Substitutions in a nanobody directed at an Acidiplasma LAGLIDADG domain protein

A helical tyrosine, offering both an aromatic ring and a backbone hydrogen-bonding partner, marked the site studied here on a homing endonuclease LAGLIDADG domain-containing protein from Acidiplasma. All structures and binding effects below were computed, and confirming them would take experiments.

Target sequence: MKGSIYRKRYILAYSENGDELDKYLFYSMGIKRKYRYKNYRIYLANQFNRNNVIKKIEYHGGRVEYVSGTLKKCKKILGSEIIKTLN

Starting nanobody (VHH) sequence: QVQLQESGGGLVQAGGSLRLSCKASGIIFSLYNMTWYRQAPGKERELVALINYNGKSMTVDSVKGRFTISRDNVQNTVYLEMNNLKPEDTAVYYCNAEVYNSVTQYWGQGTQVTVSS

Predicted starting complex, target first:
Amino acid sequence: MKGSIYRKRYILAYSENGDELDKYLFYSMGIKRKYRYKNYRIYLANQFNRNNVIKKIEYHGGRVEYVSGTLKKCKKILGSEIIKTLN
Amino acid sequence: QVQLQESGGGLVQAGGSLRLSCKASGIIFSLYNMTWYRQAPGKERELVALINYNGKSMTVDSVKGRFTISRDNVQNTVYLEMNNLKPEDTAVYYCNAEVYNSVTQYWGQGTQVTVSS
């Protein structure tokens, strides 16, 4: 096997219809949700389909907040957003 | 030229059933995800059900257990079987064809479903 040709892209999104968005992305594109907190979701894409996933999230009423190569960084950004909403 | 033609809508009493069809032409049907959306007057269009090119399907929670999506790749047709209909299901139902892992999509003209109490 040559080295991995896929690079991970974690997409932090907000959606008021997150459970339906989860299903839509999974069945339409094979995209799995890796994390959920209230109306926030983190989805795992790759460098080839990232932009299409972003467009589909936005088409279904979601908002993309951040994209990173690591889940940890998306969770850190989400933590900052939660702190802002508490203050 | 891509065409999606919905049919099977109509007026039905609550508790009744309808079967919607959407016949596609101008695409290689077996390569497409097929989706039903609906839109009630004054409301945003909403997802109802999707069946992907591999035949795996989902329905939204509000219709789970009542609606079933299926496809016939020989007849180039997707179906929505709607049972135990409620007045809240009243809407124009739209067929959508979408290439897997892409943003290219096509829409039908819609078929009206009206559920009276």

Residues were numbered sequentially along each chain, without an antibody scheme. The tyrosine, Tyr27, lay in a helical stretch of the target with Glu20, Lys23, Tyr24 and Ser28, followed by a loop at Met29 and Gly30. Another helical stretch supplied Asn52, Lys55, Lys56, Tyr59 and His60. The nanobody's CDR2 lay along the first stretch, while CDR3 reached both stretches and the loop. Every substitution was in the nanobody, and each design was built from and compared with the best design so far, initially the starting sequence.

Design 1. With N52W and K56R in CDR2, predicted binding was much weaker. The nanobody's Asn52 had hydrogen-bonded to the backbone of target Tyr27, and its Lys56 had rested against the same residue. The variant could not be placed reliably on the target. A bulky indole may have been unable to replace a small amide so near the backbone, although the arginine could also have contributed.

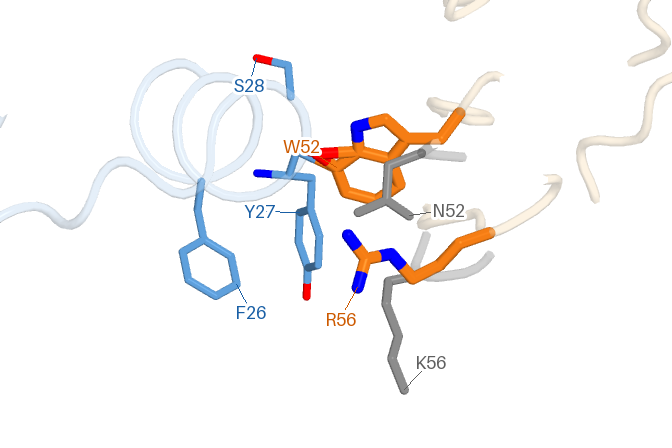
N52W and K56R near target Phe26, Tyr27 and Ser28, with old side chains in gray, new ones in orange and target residues in blue. These views use one predicted model apiece and draw its polar contacts as dashes; the text counts only contacts that most of the models share.

Design 2. M58Y in CDR2 and N101G in CDR3 came out ahead in the prediction. Met58 had lain against target Lys23 and Tyr27, and the broader tyrosine ring also reached Tyr24. Gly101 gave up the asparagine's contact with target Met29 but formed a backbone-to-backbone hydrogen bond with Ser28, perhaps because glycine let the loop approach more closely. Framework hydrogen bonds from Tyr37 to target His60 and from Arg45 to target Tyr59 were lost. Both substitutions were carried forward, their separate contributions unknown.

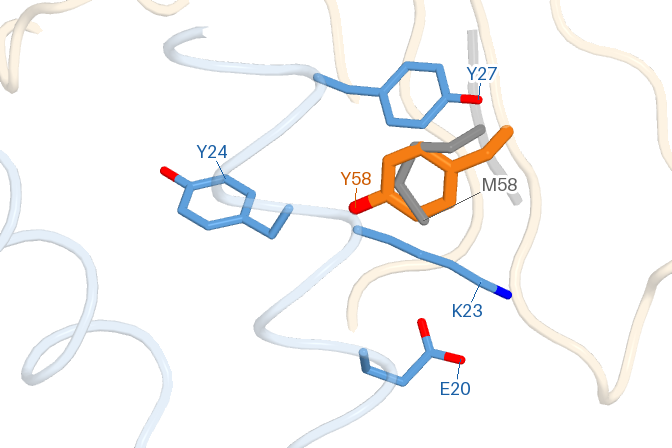
M58Y beside target Glu20, Lys23, Tyr24 and Tyr27.

Design 3. Y58L in CDR2 and S102Y in CDR3 ranked far lower. Tyr58 had covered target Lys23, Tyr24 and Tyr27, while the backbone of Ser102 had hydrogen-bonded to target Lys56. No dependable binding arrangement emerged. Leucine may have covered too little of the helix, or the new tyrosine may have crowded CDR3.

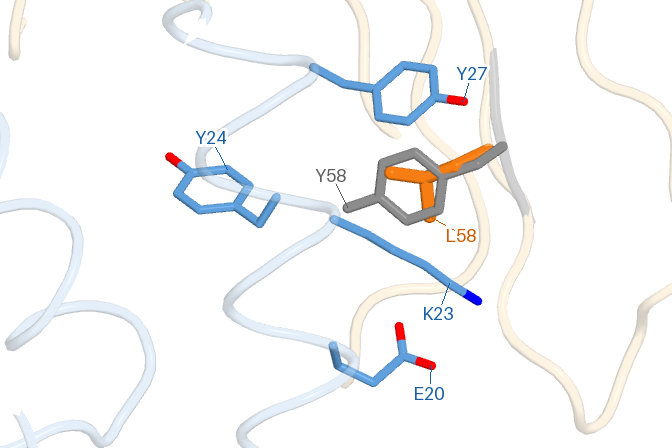
Y58L, overlaid on the parent pose, with target Glu20, Lys23, Tyr24 and Tyr27.

Design 4. S57W in CDR2, with Y100W and S102T in CDR3, left predicted binding essentially unchanged. Trp57, like serine, only grazed target Tyr27. Tyr100 had lain against target Ser28 and Met29 and hydrogen-bonded to the backbone of Met29 and Gly30; tryptophan lost those bonds but spread over Ser28, Met29 and Gly30, possibly an even trade. Thr102 kept the backbone bond to target Lys56, and framework Tyr37 lost touch with target His60. The substitutions were not retained.

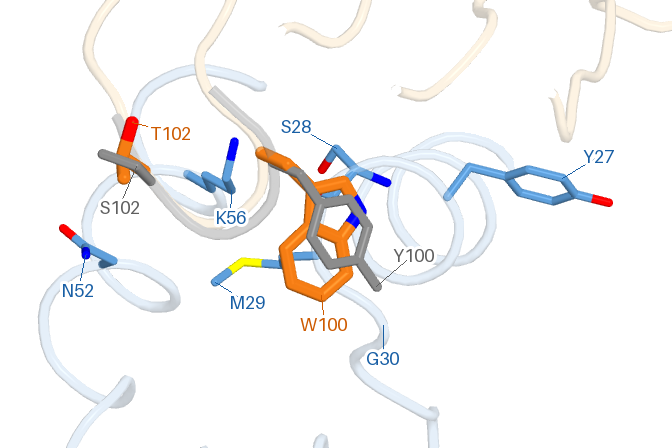
Y100W and S102T with target Tyr27, Ser28, Met29, Gly30, Asn52 and Lys56.

Design 5. Y100W and S102T alone also ranked level with the best design so far and were not adopted. The indole again exchanged hydrogen bonds for wider coverage of the target loop, and Thr102 preserved the bond to target Lys56. Comparison with design 4 suggested that Trp57 made little difference in this background.

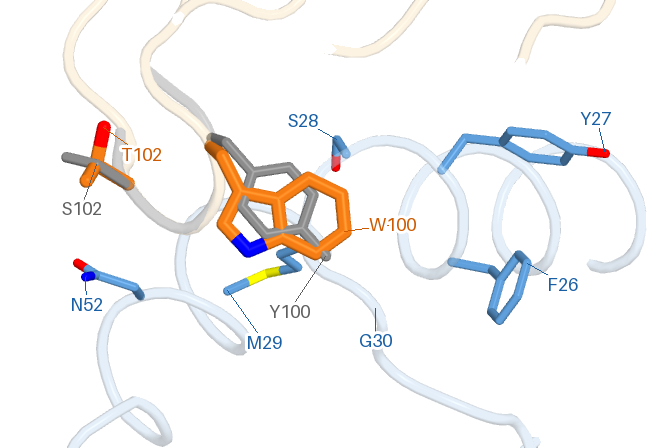
Y100W and S102T with target Phe26, Tyr27, Ser28, Met29, Gly30 and Asn52.

Design 6. Y100I and G101V in CDR3 came out far behind in the prediction. Ile100 still met target Met29 and gained a backbone hydrogen bond to target Asn52, but lost the tyrosine's contact with Ser28 and its bonds to the loop. Val101 merely brushed target Asn52, and the backbone bond to Ser28 disappeared. Adjacent β-branched residues restrict backbone geometry and may have kept CDR3 from following the target's surface.

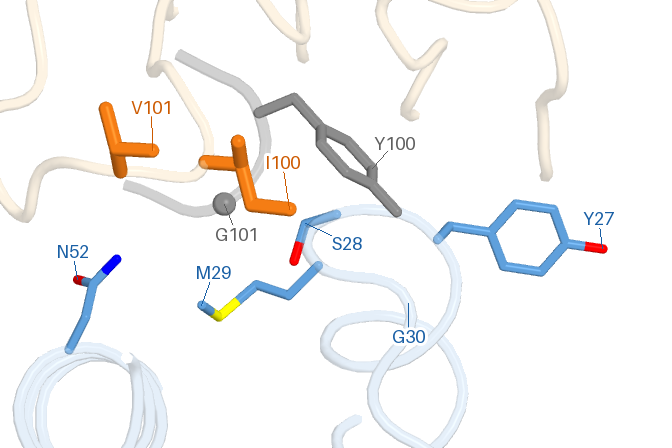
Y100I and G101V with target Tyr27, Ser28, Met29, Gly30 and Asn52.

Design 7. The combination of Y53I in CDR2 with Y100W and T104I in CDR3 was predicted to bind more tightly. Trp100 lay across target Ser28, Met29 and Gly30 as before, while Val103 lost contact with target Asn52. Positions 53 and 104 made no consistent contact with the target before or after. Since Trp100 had brought no gain in designs 4 and 5, the isoleucines may have helped by shaping the loops, but the contacts did not explain the result. All three substitutions were carried forward.

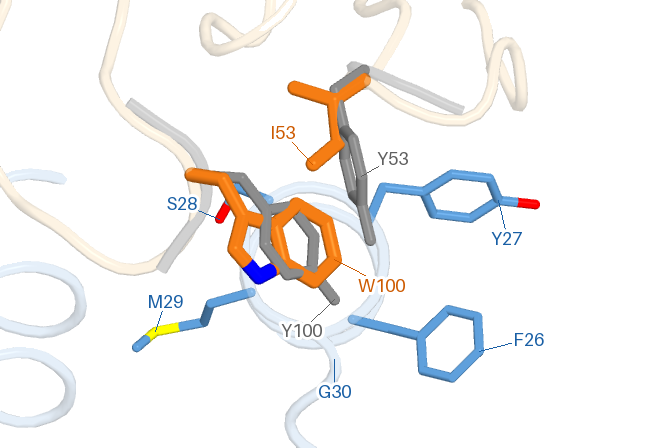
Y100W and Y53I, shown with target Phe26, Tyr27, Ser28, Met29 and Gly30.

Design 8. Predicted binding was much weaker after S57A in CDR2 and G101A in CDR3. Position 57 remained at the fringe of target Tyr27. Ala101 kept the backbone bond to target Ser28 and touched Met29, but lost a backbone bond that Gly101 now made to target Asn52. Farther away, Tyr58 lost contact with target Tyr24, and the salt bridge from framework Asp61 to target Lys23 broke. Even a methyl group at 101 may have shifted the nanobody, though its effect was not isolated.

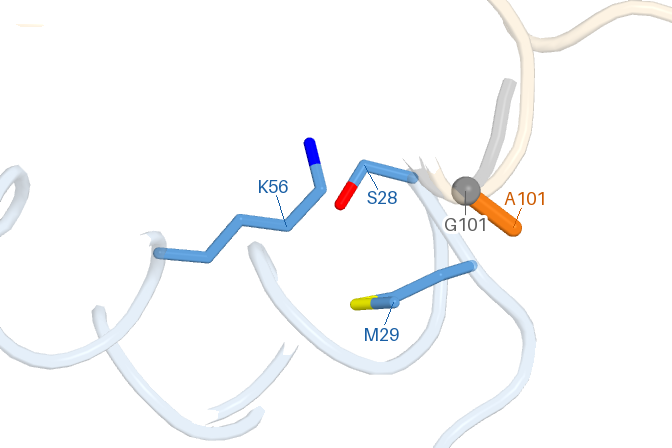
G101A with target Ser28, Met29 and Lys56.

Design 9. N33D in CDR1 and V103T in CDR3 ranked far lower. Asn33 had hydrogen-bonded to the backbone of target Ser28, and Val103 had leaned against target Lys55. The model found no convincing placement for the variant. Aspartate lacks the amide's hydrogen-bond donor, and threonine puts a hydroxyl where a methyl probably met the lysine's hydrocarbon stem; either could have been costly.

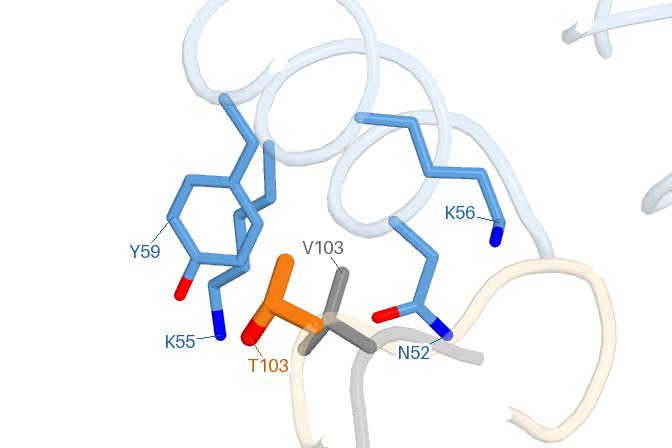
V103T, overlaid on the parent pose, with target Asn52, Lys55, Lys56 and Tyr59.

Design 10. N33Y and V103L, at the same positions, were predicted to bind far more weakly. The complex was too uncertain to show what replaced the contacts with target Ser28 and Lys55. Both side chains were larger, so crowding was plausible, and leucine's nonpolar character was not enough to preserve this variant's fit.

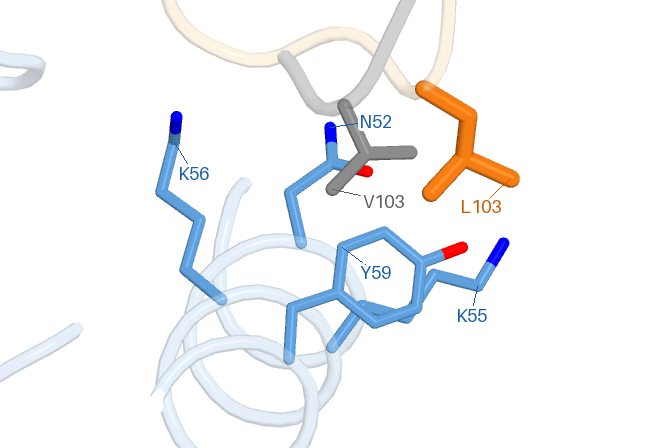
V103L, overlaid on the parent pose, with target Asn52, Lys55, Lys56 and Tyr59.

Design 11. S57R in CDR2 and V103T in CDR3 fell far behind in the prediction, without a well-defined complex. Ser57 had scarcely reached target Tyr27, whereas Val103 had sat against target Lys55. Threonine's recurrence from design 9 cast suspicion on it, although added positive charge near a lysine-rich site might also have hurt.

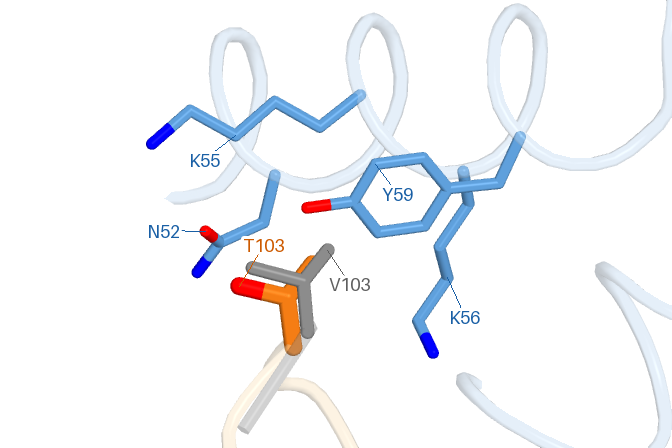
V103T with target Asn52, Lys55, Lys56 and Tyr59.

Design 12. For N52M in CDR2 and W100H in CDR3, predicted binding was much weaker, and the nanobody's position was unresolved. Methionine could not reproduce the amide's hydrogen bond to the backbone of target Tyr27. Histidine offered a smaller, more polar ring than tryptophan for covering target Ser28, Met29 and Gly30. Either loss might have accounted for the drop.

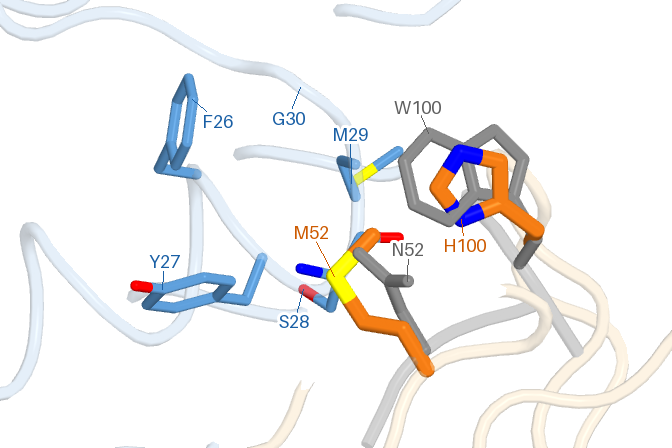
W100H and N52M with target Phe26, Tyr27, Ser28, Met29 and Gly30.

Design 13. S57W in CDR2 and S102T in CDR3 ranked higher, and both were carried forward. Trp57 still only skimmed target Tyr27, and Thr102 made the same backbone bond to target Lys56 as serine, so the contacts offered no explanation. The pair had given no gain alongside Trp100 in design 4, suggesting that its value depended on the isoleucines now at 53 and 104.

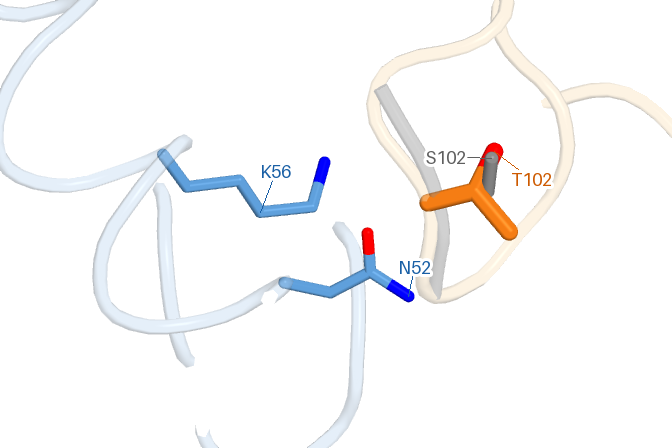
S102T with target Asn52 and Lys56.

Design 14. T59P in CDR2 and E98D in CDR3 came out far behind in the prediction. Position 59 stayed in marginal contact with target Lys23. Glu98 had both hydrogen-bonded to target Tyr24 and formed a salt bridge with target Lys56; aspartate, one methylene shorter, kept only the salt bridge. Framework Asp61 also came near the like-charged target Glu20. Lost reach and repulsion were plausible causes, as was a backbone constraint from proline.

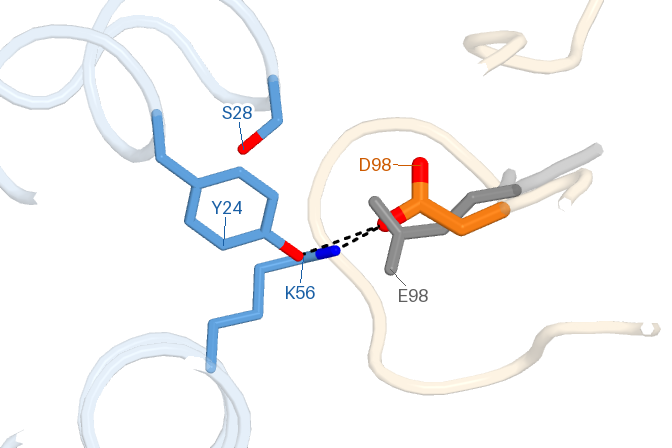
E98D with target Tyr24, Ser28 and Lys56.

Design 15. The CDR2 substitutions N52L and T59S were predicted to bind much more weakly and yielded no trustworthy pose. Thr59 had made only slight contact with target Lys23. Leucine resembles asparagine in size but cannot make its side-chain bond to the backbone of target Tyr27, which hinted that position 52 needed polarity as well as fit.

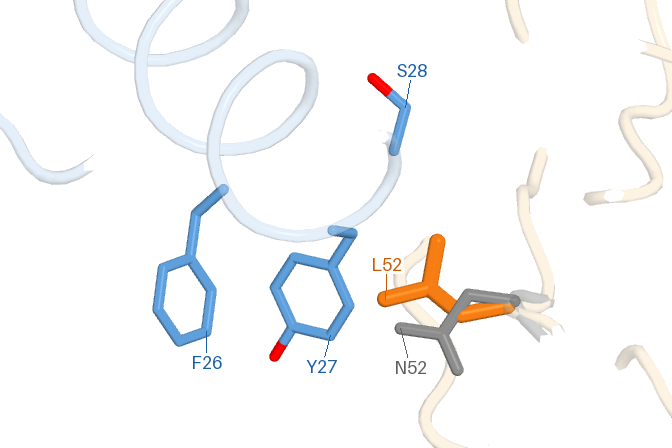
N52L, overlaid on the parent pose, with target Phe26, Tyr27 and Ser28.

Design 16. G101N and T102A in CDR3 ranked lower. The restored Asn101 kept the backbone bond to target Asn52 but not the one to Ser28, while Ala102 preserved the bond to target Lys56. Neighboring Trp100 lost its contacts with target Ser28, Met29 and Gly30. As with valine and alanine, a side chain at 101 may have altered how the loop sat.

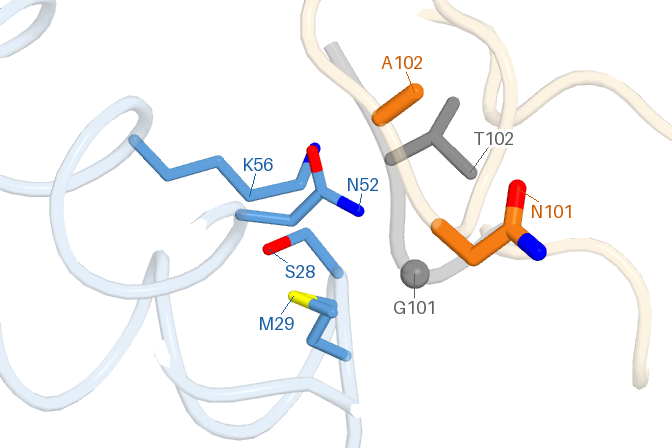
G101N and T102A with target Ser28, Met29, Asn52 and Lys56.

Design 17. With K56M in CDR2 and E98M and W100F in CDR3, predicted binding was far weaker. Met56 rested against target Tyr27 just as lysine had. Met98 only brushed target Tyr24 and Lys56, forfeiting the hydrogen bond and salt bridge, and Phe100 covered target Ser28 and Met29 but missed Gly30. Gly101 lost its bond to target Ser28, while framework Leu47 gained contact with target Tyr24. The added nonpolar contact apparently could not offset these losses.

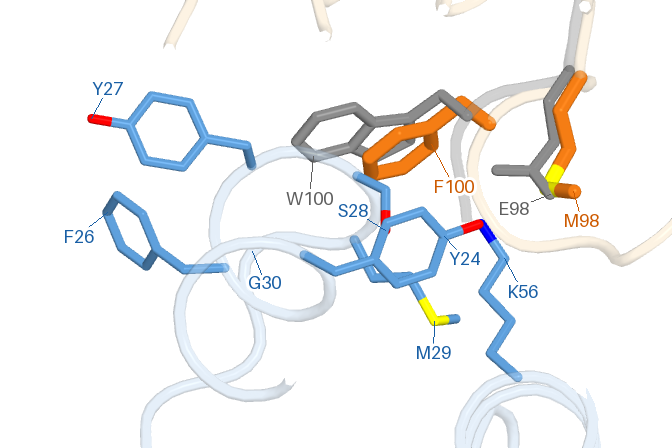
W100F and E98M with target Tyr24, Phe26, Tyr27, Ser28, Met29, Gly30 and Lys56.

Design 18. L50N, K56G and Y58A, all in CDR2, ranked far lower. The original side chains had all surrounded target Tyr27, with Leu50 also meeting Tyr24 and Tyr58 meeting Lys23. No reliable complex was obtained, probably because the polar or truncated replacements removed much of the nonpolar surface facing that helix.

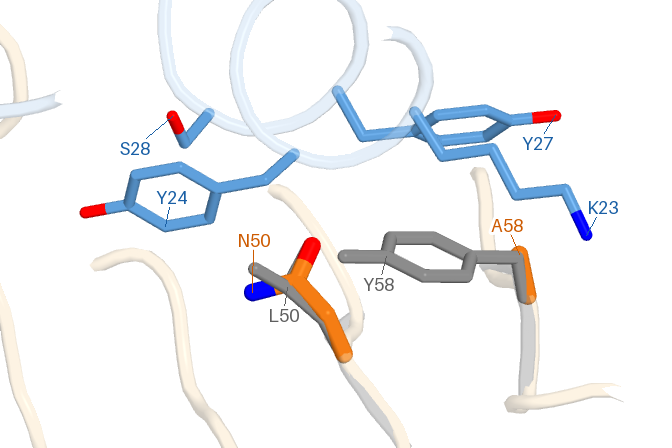
Y58A and L50N, overlaid on the parent pose, with target Lys23, Tyr24, Tyr27 and Ser28.

Design 19. N52R in CDR2, with G101D and T102N in CDR3, finished far behind in the prediction. The replaced residues had hydrogen-bonded to target Tyr27, Ser28, Asn52 and Lys56, and the variant's placement was too uncertain to trace those bonds. A long arginine at 52 or a charged side chain at 101 may have obstructed the close approach to the target backbone.

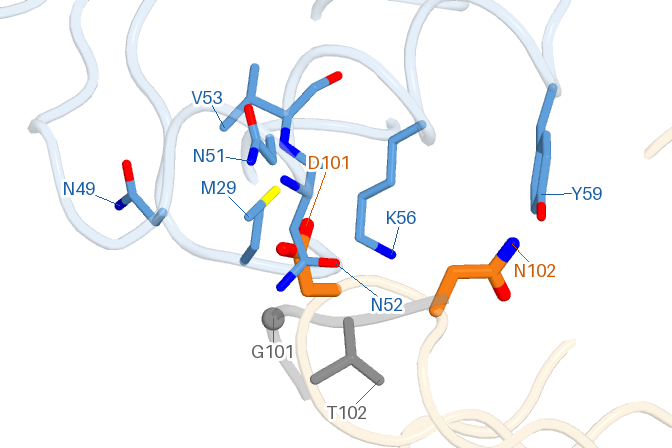
G101D and T102N, overlaid on the parent pose, with target Met29, Asn49, Asn51, Asn52, Val53, Lys56 and Tyr59.

Design 13 was the best overall, carrying Y53I, S57W, M58Y, Y100W, N101G, S102T and T104I. It was predicted to bind much more tightly than the starting nanobody, with moderate confidence in the modelled interface.

Final sequence: QVQLQESGGGLVQAGGSLRLSCKASGIIFSLYNMTWYRQAPGKERELVALININGKWYTVDSVKGRFTISRDNVQNTVYLEMNNLKPEDTAVYYCNAEVWGTVIQYWGQGTQVTVSS

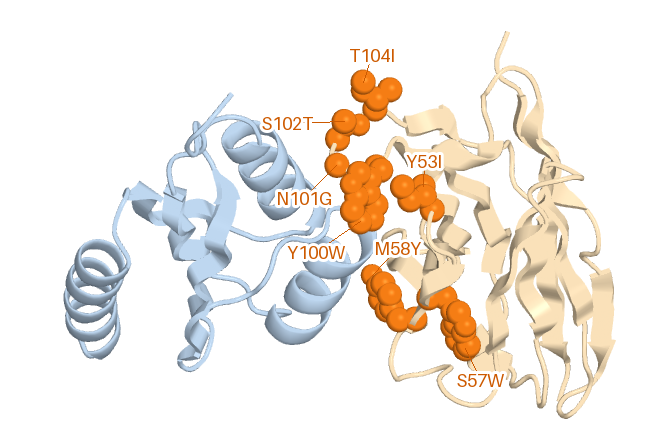
The final complex, with the target in pale blue, the nanobody in pale orange and substituted side chains as orange spheres.

Because substitutions were always combined, preferences at single positions remained inferences. The predictions favored enclosing target Tyr27 with the nanobody's nonpolar Leu50, long Lys56 and aromatic Tyr58, and keeping small amides, Asn33 and Asn52, against the backbone of target Ser28 and Tyr27. They favored a glutamate at 98, long enough to join target Tyr24 and Lys56, and an acidic Asp61 opposite target Lys23. In CDR3 they favored tryptophan or tyrosine at 100 over the target loop, glycine at 101, threonine or serine at 102, and a compact valine at 103 against target Lys55, Lys56 and Tyr59. Ile53, Trp57 and Ile104 accompanied gains with little or no direct contact. The changes to avoid, on these predictions, were replacing either asparagine or Val103, adding a side chain at 101, shortening or neutralizing Glu98, shrinking the ring at 100, and stripping the side chains around target Tyr27.